Biochemist: The target is a carboxypeptidase regulatory-like domain-containing protein from Blastopirellula: MPKTNFTNRKPLCSAARSSLWVCGLLAFAGCGGSTYDVAPVKGQVTLDGEPIPQTSVMFLPDSGRPAVAITDEQGNYELAYTRDSRGAPPGIYRVEISTAALLSFPKPSDEKFPARYNTETELVYEVKDEINLIDFHLQKK

The starting design is a 72-residue minibinder: NILDEIEELIVELIDEYRGPPSLQRRAYRKFMVFFLSNDFDKLKEDVKEFEKKSKGVDSEKVKRLLELIEEQ

Predicted structure:
């Protein structure tokens, strides 16, 4: 079998940068650091019709890194994958929604959501390679 | 900058973990919540819990991570 050399398979972000910079420098604008192929995911969390602020929204994949958000004062969220990447990779996710997960020393009364939405979650959603608007209109009972 | 070092160590520790996938997923959840809340006291507790539950984790990386957290 012939030997194969993959030296030309390296990302050539410097090549794009070189066309903009005569020096052939490593500095670039089009190549982010920790680049992840994520799709935006946002929506609202309500419980019995009431928007719930300060709620953890966790998208759990079968394998790999989850994506997380915290709801704002209107119950709105936008997933983050890293400190600098917003969204989640396309795929199927189990979703956990919990107020207690944000607290260092939670009491049982700190959890507003039934276990079927967090520790025993029944929520399953697909993240598509597009902007995903996913609302969680949940019920206490 | 120091937050970048903390994130890199956390991700490396979790990605290097070769134990049950369920423990790895719980660790991701807790550390991603930290990145949204910046609660260093909780992060310290979560790192110690991960080390205790994860046999064979890189003790030197854990020690370095805890040192960086203590500087905050």
């Amino acid at each position: 079998m012939p030997k194969t050399n993959f030296t030309n398979r390296k990302p050539l972000c410097s090549a794009a940068r070189s066309s903009l910079w005569v020096c052939g420098l490593l500095a670039f604008a089009g190549c982010g650091g920790s680049t992840y192929d994520v799709a935006p995911v946002k929506g609202q969390v309500t419980l019995d019709g009431e928007p719930i602020p300060q709620t953890s929204v966790m998208f759990l994949p079968d394998s790999g890194r989850p994506a997380v958000a915290i709801t704002d004062e209107q119950g709105n969220y936008e997933l983050a994958y890293t400190r600098d990447s917003r969204g989640a990779p396309p795929g199927i996710y189990r979703v956990e929604i919990s107020t207690a997960a944000l607290l260092s020393f939670p009491k049982p009364s700190d959890e507003k959501f039934p276990a079927r939405y967090n520790t025993e979650t029944e929520l399953v959603y697909e993240v598509k390679d597009e902007i995903n608007l996913i609302d969680f209109h949940l019920q206490k009972k | 900058n120091i937050l970048d070092e903390i994130e890199e160590l956390i991700v490396e520790l979790i990605d290097e973990y070769r134990g049950p996938p369920s423990l790895q997923r719980r660790a991701y959840r807790k550390f991603m919540v930290f990145f949204l809340s910046n609660d260093f006291d909780k992060l310290k507790e979560d790192v110690k819990e991960f080390e205790k539950k994860s046999k064979g984790v890189d003790s030197e990386k854990v020690k370095r991570l805890l040192e960086l957290i203590e500087e905050q």

How does it sit?

Structural biologist: Its second helix lies across the target's strands and loops, with binder Y28 against target R65 and P66, M32 against V68 and A80, and L36 against I70. From the first helix, D4 and E7 form salt bridges with target R83. All structures and outcomes here are computed, and none is confirmed by experiment.

Biochemist: Binder R25 sits near the like-charged target R94, and K42 grazes target S104. True or false: R25->K + K42->P would boost affinity.

Structural biologist: False; predicted affinity stays level, so the starting design remains the reference, our best so far. K25 lies against target L60 and pairs with E96, while P42 has no steady contact. The new salt bridge brings no net gain.

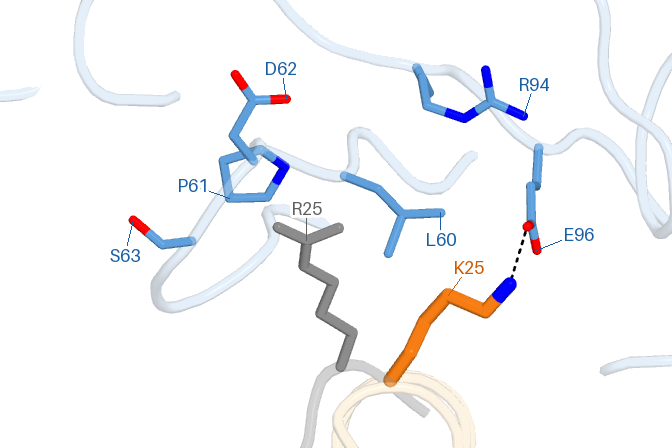
R25->K near target L60, R94 and E96, with the old side chain gray, the new one orange and target residues blue. Throughout, dashed lines are the polar contacts of just the one model drawn; the text follows the consensus of the predictions, so the two can differ.

Biochemist: Binder R29 rests on target M58 and pairs with E96. Might the R29->A variant bind more poorly?

Structural biologist: No; it should bind better, and becomes the reference. The pose shifts, A29 nestles against target M58 and P66, and binder R26 takes over the bridge to E96. A small side chain probably lets the helix settle more snugly.

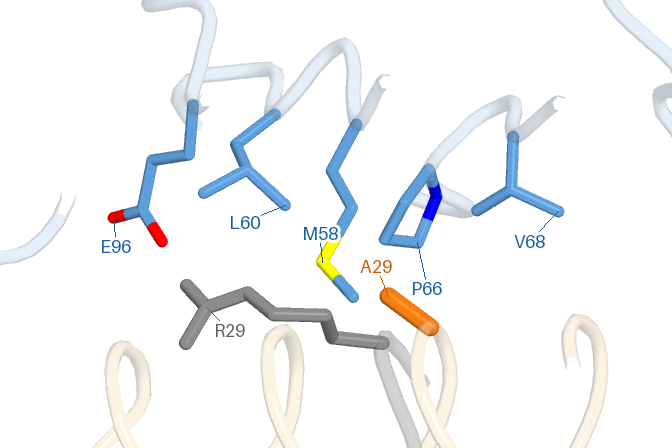
R29->A beside target M58, P66 and E96.

Biochemist: Binder L3 leans on target R83, M32 now skims V68 and T82, and K42 hydrogen-bonds to the L102 backbone. Determine whether binding rises after L3->E + M32->H + K42->F.

Structural biologist: No, it falls sharply in the prediction. E3 pairs with target R83 and H32 meets V68, but F42 has no steady partner, the pose moves and the E96 bridge goes. Polar histidine may suit the greasy V68 surface poorly, though no substitution is isolated.

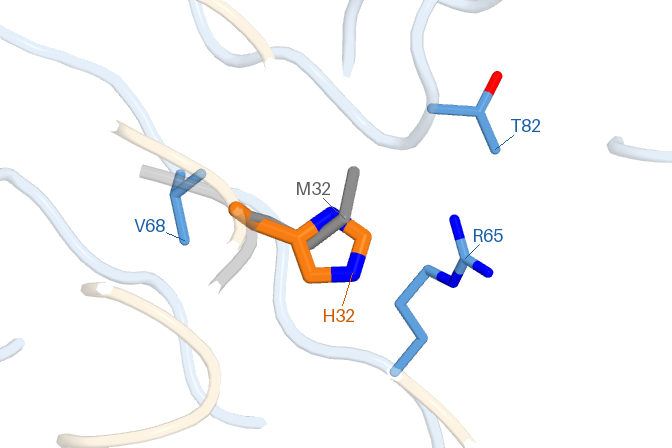
M32->H among target R65, V68 and T82.

Biochemist: Besides M32's light contacts, binder F34 rests on target L102 and E45 hydrogen-bonds to S104. What consequence does M32->I + F34->L + E45->D have?

Structural biologist: Predicted binding becomes weaker. I32 only brushes target V68, and L34 and D45 lose their partners. The shorter side chains may fall short of the surface.

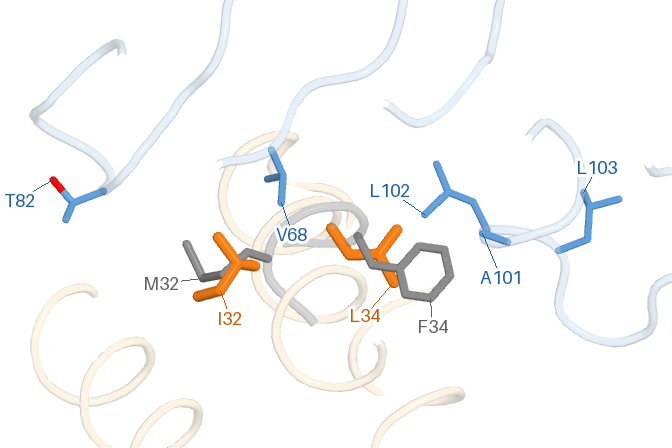
M32->I and F34->L near target V68, T82 and L102.

Biochemist: Binder R25 hydrogen-bonds to the backbone of target P61 and D62, and R26 pairs with E96. True or false: R25->I + R26->K would raise affinity.

Structural biologist: True, predicted affinity goes up, making this the reference. I25 tucks against target F6, L60, P61, S63 and P66, while K26 keeps the bridge and adds L60. The largely nonpolar patch plausibly suits isoleucine, though the credit belongs to the pair.

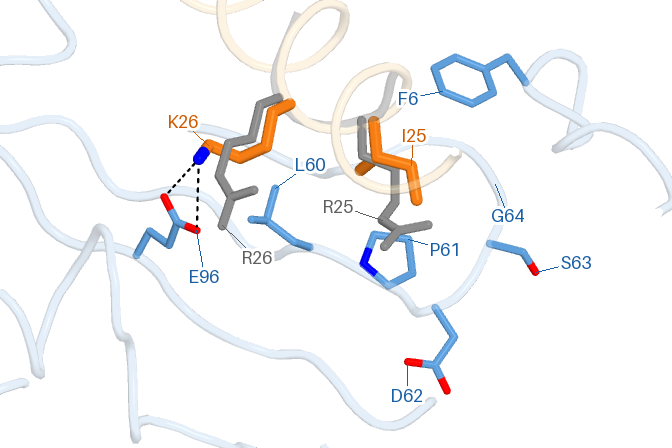
R25->I and R26->K with target F6, L60, P61 and E96.

Biochemist: Binder L3 and D4 engage target R83, and V11 touches F6. Might L3->R + D4->E + V11->L weaken binding?

Structural biologist: Yes, much poorer binding is expected. R3 puts a positive charge beside target R83, E4 loses the salt bridge, and L11 meets R65. Repulsion combined with the lost bridge could explain it.

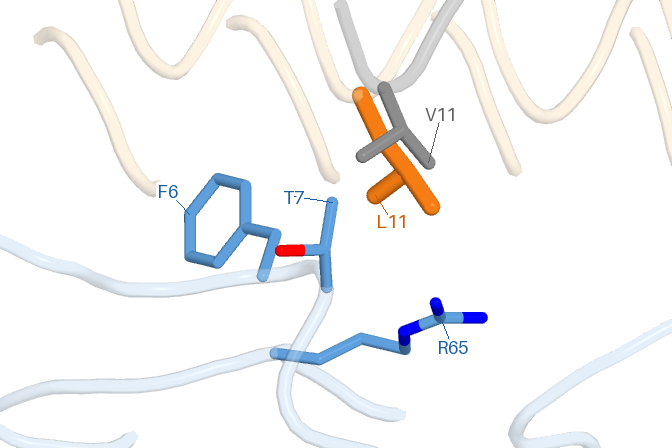
V11->L near target F6, T7 and R65.

Biochemist: Binder L3 still touches target R83, E7 pairs with R65 and contacts T82, and F34 rests on L102. Determine whether binding rises after L3->E + E7->Q + F34->H.

Structural biologist: Yes, it is predicted to rise, and all three carry forward. E3 pairs with target R83, Q7 hydrogen-bonds to that residue's backbone, and H34 grazes A101 and L102. Binder D15 now bridges to target R65. The polar pairings may help, but L3->E also appears in an earlier losing variant, so it guarantees nothing.

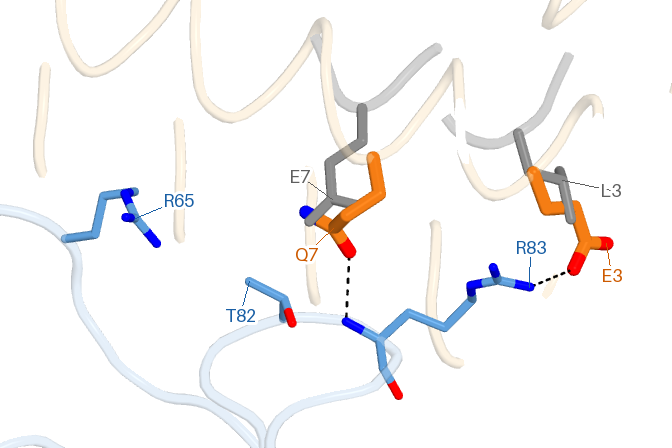
E7->Q and L3->E beside target R65, T82 and R83.

Biochemist: Binder Q7 now touches target T82 and the R83 backbone. What does Q7->D do to binding?

Structural biologist: Modelled binding becomes far weaker. D7 pairs with target R65, but the pose shifts, and binder I14 and D15 lose that arginine. In this setting, the new bridge apparently cannot repay the lost contacts.

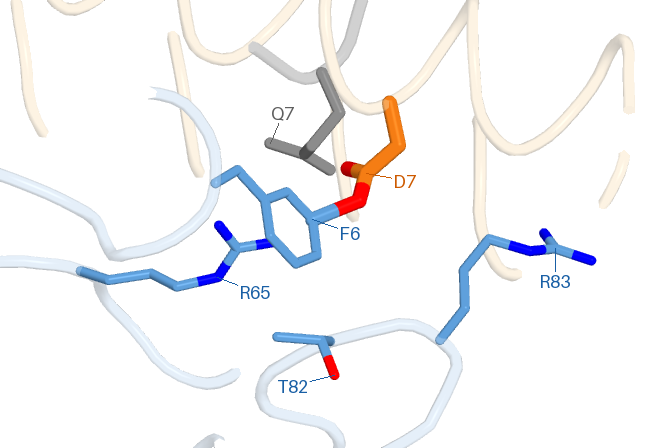
Q7->D among target R65, T82 and R83.

Biochemist: Alongside those Q7 contacts, binder Q24 skims target G64 and S37 skims I70. True or false: Q7->D + Q24->K + S37->F would boost affinity.

Structural biologist: True, computed affinity goes up, and this becomes the reference. In a shifted pose, F37 covers target V68, A69, I70 and A80, D7 pairs with R65, and K24 has no steady contact. Since Q7->D alone hurts, the ring covering that hydrophobic patch is the likeliest source of the gain.

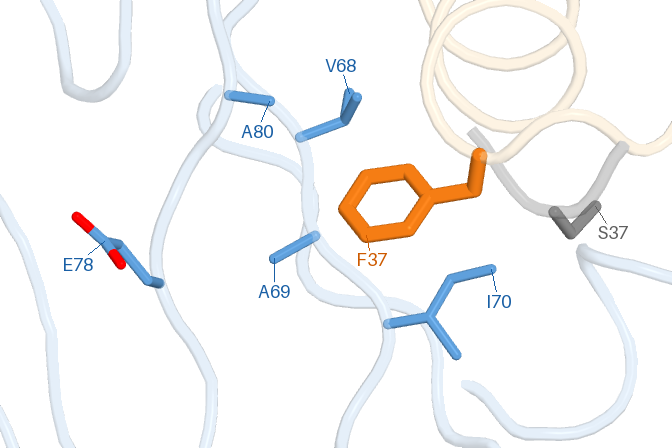
S37->F by target V68, A69, I70 and A80.

Biochemist: Binder L36 lies along target A80 through R83, and E45 hydrogen-bonds to S104. Might L36->F + E45->Q bind more poorly?

Structural biologist: Yes, it should bind far more poorly. F36 reaches target V68, while binder F37 loses V68 and A80, and Q45 only grazes S104 and F105. The neighboring rings may compete for one patch.

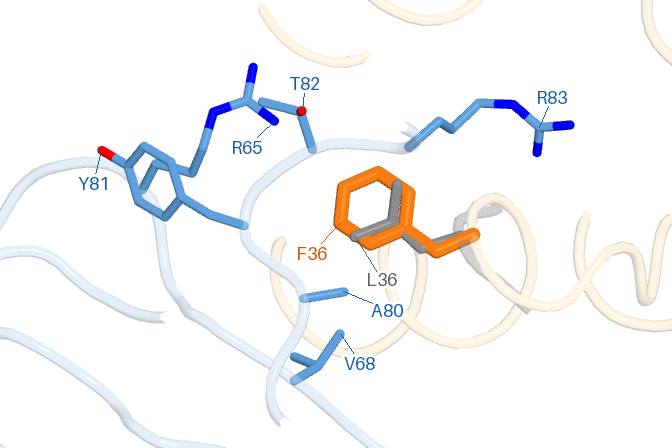
L36->F near target V68, A80, Y81 and R83.

Biochemist: Binder K26 pairs with target E96, V33 contacts M58, V68, I70 and L102, and N38 hydrogen-bonds to R83. Determine whether binding rises after K26->N + V33->F + N38->Q.

Structural biologist: No, the prediction has it falling. F33 adds target S56 and A69, but N26 cannot form the salt bridge and Q38 loses its hydrogen bond. Those losses, or crowding by the ring, may outweigh the wider contact.

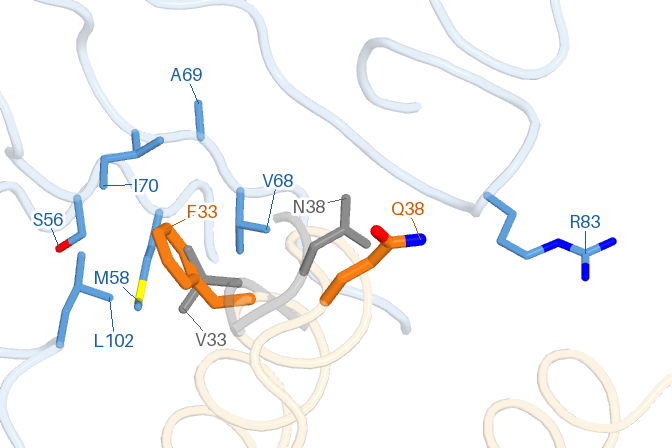
V33->F and N38->Q with target M58, V68, I70 and R83.

Biochemist: Binder F37 covers its hydrophobic patch, N38 bonds to target R83, and F40 brushes that arginine. What follows from F37->I + N38->S + F40->L?

Structural biologist: Predicted binding becomes much weaker. I37 merely grazes target I70, and S38 and L40 make no steady contact. Isoleucine seems unable to match the ring's reach, though the lost hydrogen bond may matter too.

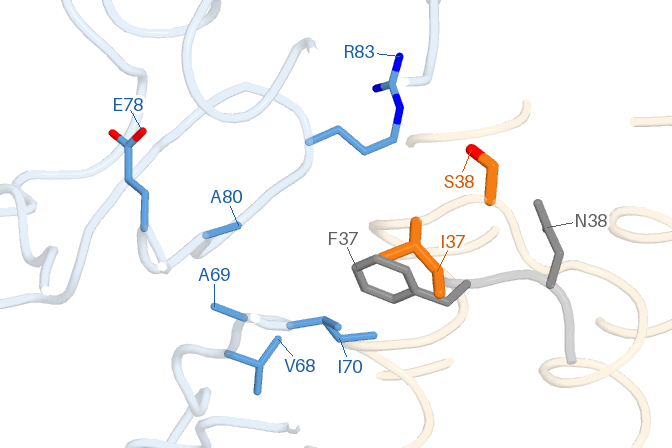
F37->I and N38->S near target V68, I70, A80 and R83.

Biochemist: Again, binder F37 spans target V68, A69, I70 and A80. True or false: F37->S alone would raise affinity.

Structural biologist: False; predicted affinity drops steeply. S37 has no steady contact, and binder V33 loses target M58. This isolates the phenylalanine's importance, probably as hydrophobic cover that also steadies the helix.

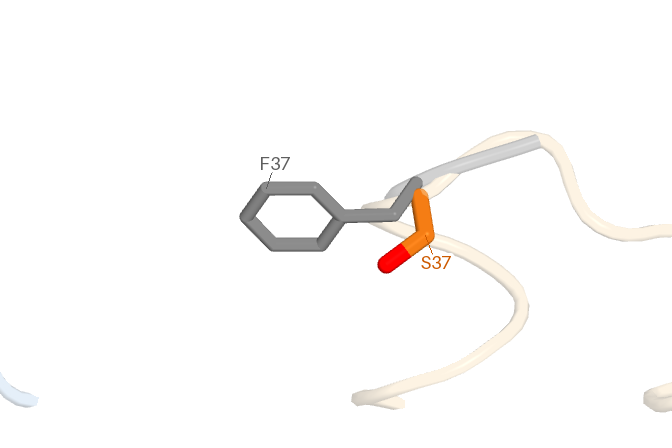
F37->S, with the old binder laid onto the new pose and no target residue close enough to draw.

Biochemist: Binder E3 rests on target R83 and pairs with its charge. Might E3->K bind more poorly?

Structural biologist: No; binding should be similar, and the reference stays. K3 still lies against target R83, and binder D4 takes over the salt bridge, which probably cushions the charge reversal.

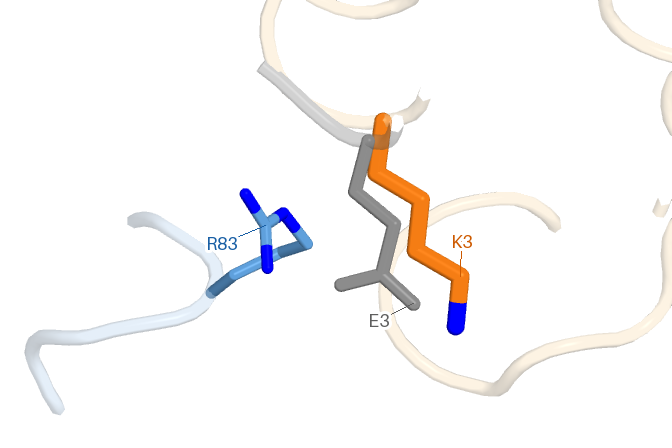
E3->K beside target R83.

Biochemist: Binder K30 hydrogen-bonds to the target L103 backbone, F35 rests on R83, and K42 skims L102 and L103. Determine whether binding rises after K30->Q + F35->E + K42->A.

Structural biologist: No, it is expected to fall. Q30 switches to the backbone of target A101, E35 pairs with R83, and A42 grazes S104. A salt bridge may be a poor trade for a ring against arginine, but the three effects cannot be separated.

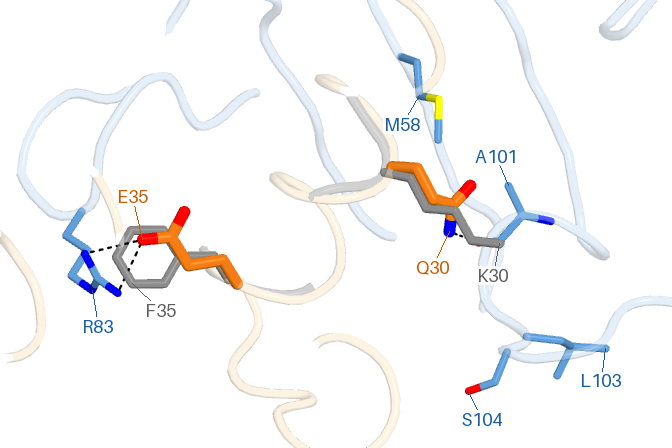
K30->Q and F35->E near target R83, A101 and L103.

Biochemist: Binder E45 hydrogen-bonds to target S104. What consequence does E45->R have?

Structural biologist: Essentially none; predicted binding is unchanged, so we keep E45. R45 also bonds to target S104, whose neutral hydroxyl can partner either charge.

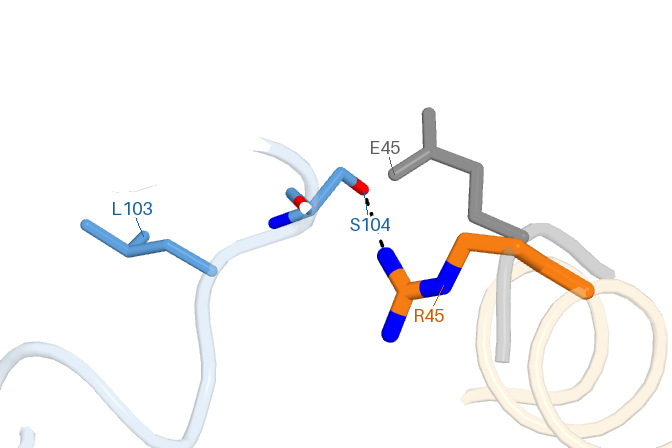
E45->R near target L103 and S104.

Biochemist: Binder V11 brushes target R65, K26 pairs with E96, and L36 lines A80 through R83. True or false: V11->T + K26->R + L36->R would boost affinity.

Structural biologist: False; modelled affinity plunges. The pose shifts, T11 hydrogen-bonds to target R65, R26 leaves E96 for A101, and R36 approaches the like-charged R86. Arginine at 26 pairs with E96 in an earlier reference, so the charge at 36 is the stronger suspect.

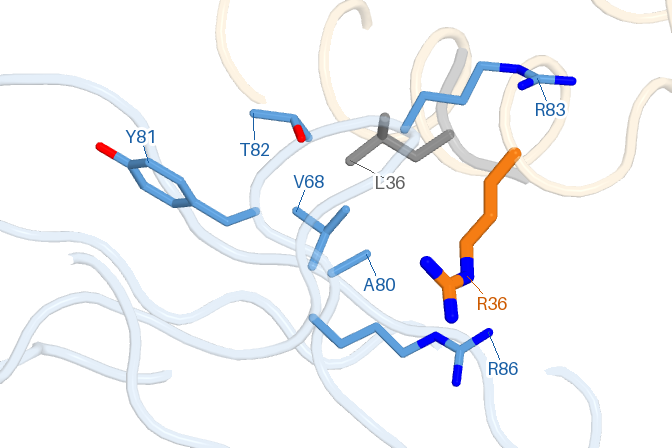
L36->R among target A80, R83 and R86.

Biochemist: Back to binder E45 and its hydrogen bond with target S104. Might E45->Y bind more poorly?

Structural biologist: No; similar binding is expected, and the reference holds. Y45 lies against target S104 and F105, apparently an even trade at a tolerant edge of the interface.

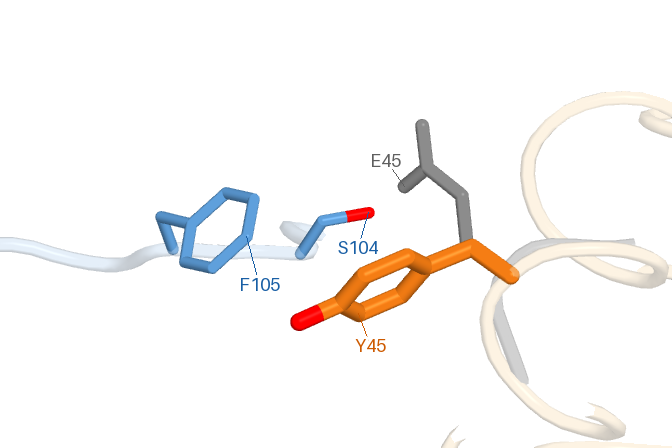
E45->Y beside target S104 and F105.

Biochemist: Binder K26 forms the salt bridge with target E96. Determine whether binding rises after K26->Y.

Structural biologist: No, predicted binding falls a long way. Y26 rests on target A101, the bridge is gone, and binder I25, M32 and V33 each lose a contact. The charge pair probably helps hold the helix in place.

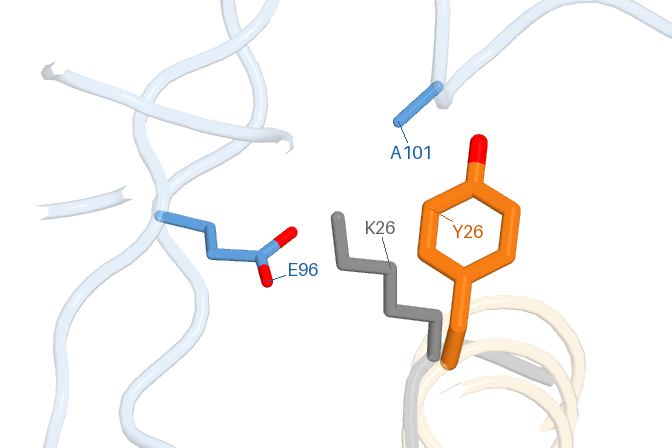
K26->Y with target E96 and A101, the old binder laid onto the new pose.

Biochemist: Which design is best overall?

Structural biologist: The reference established by Q7->D + Q24->K + S37->F. Relative to the start, it carries L3->E + E7->D + Q24->K + R25->I + R26->K + R29->A + F34->H + S37->F. It is predicted to bind far better, with a confidently modelled interface.

Its sequence is: NIEDEIDELIVELIDEYRGPPSLKIKAYAKFMVHFLFNDFDKLKEDVKEFEKKSKGVDSEKVKRLLELIEEQ

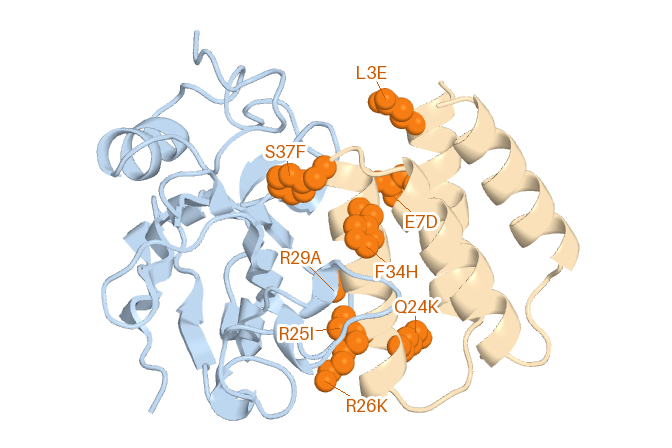
The final complex, with the target pale blue, the binder pale orange and side chains that differ from the start as orange spheres.

Biochemist: So what does this target want from a binder?

Structural biologist: The predictions favor a helix laying hydrophobic side chains across the target's strands. Single substitutions support binder F37 over target V68, I70 and A80, a small residue at 29 against M58 and P66, and a positive charge at 26 facing E96. Combined substitutions suggest keeping binder I25 by target L60 and P61, M32 and V33 by V68, L36 along A80 through R83, and F35 and N38 on R83. An acid at binder position 3 or 4 can pair with target R83, while position 45 tolerates varied side chains.

The predictions argue against shrinking binder position 37, removing the charge at 26 and, less directly, placing a ring or positive charge at 36. A new salt bridge is not enough by itself: Q7->D gains one yet lowers predicted binding when made alone.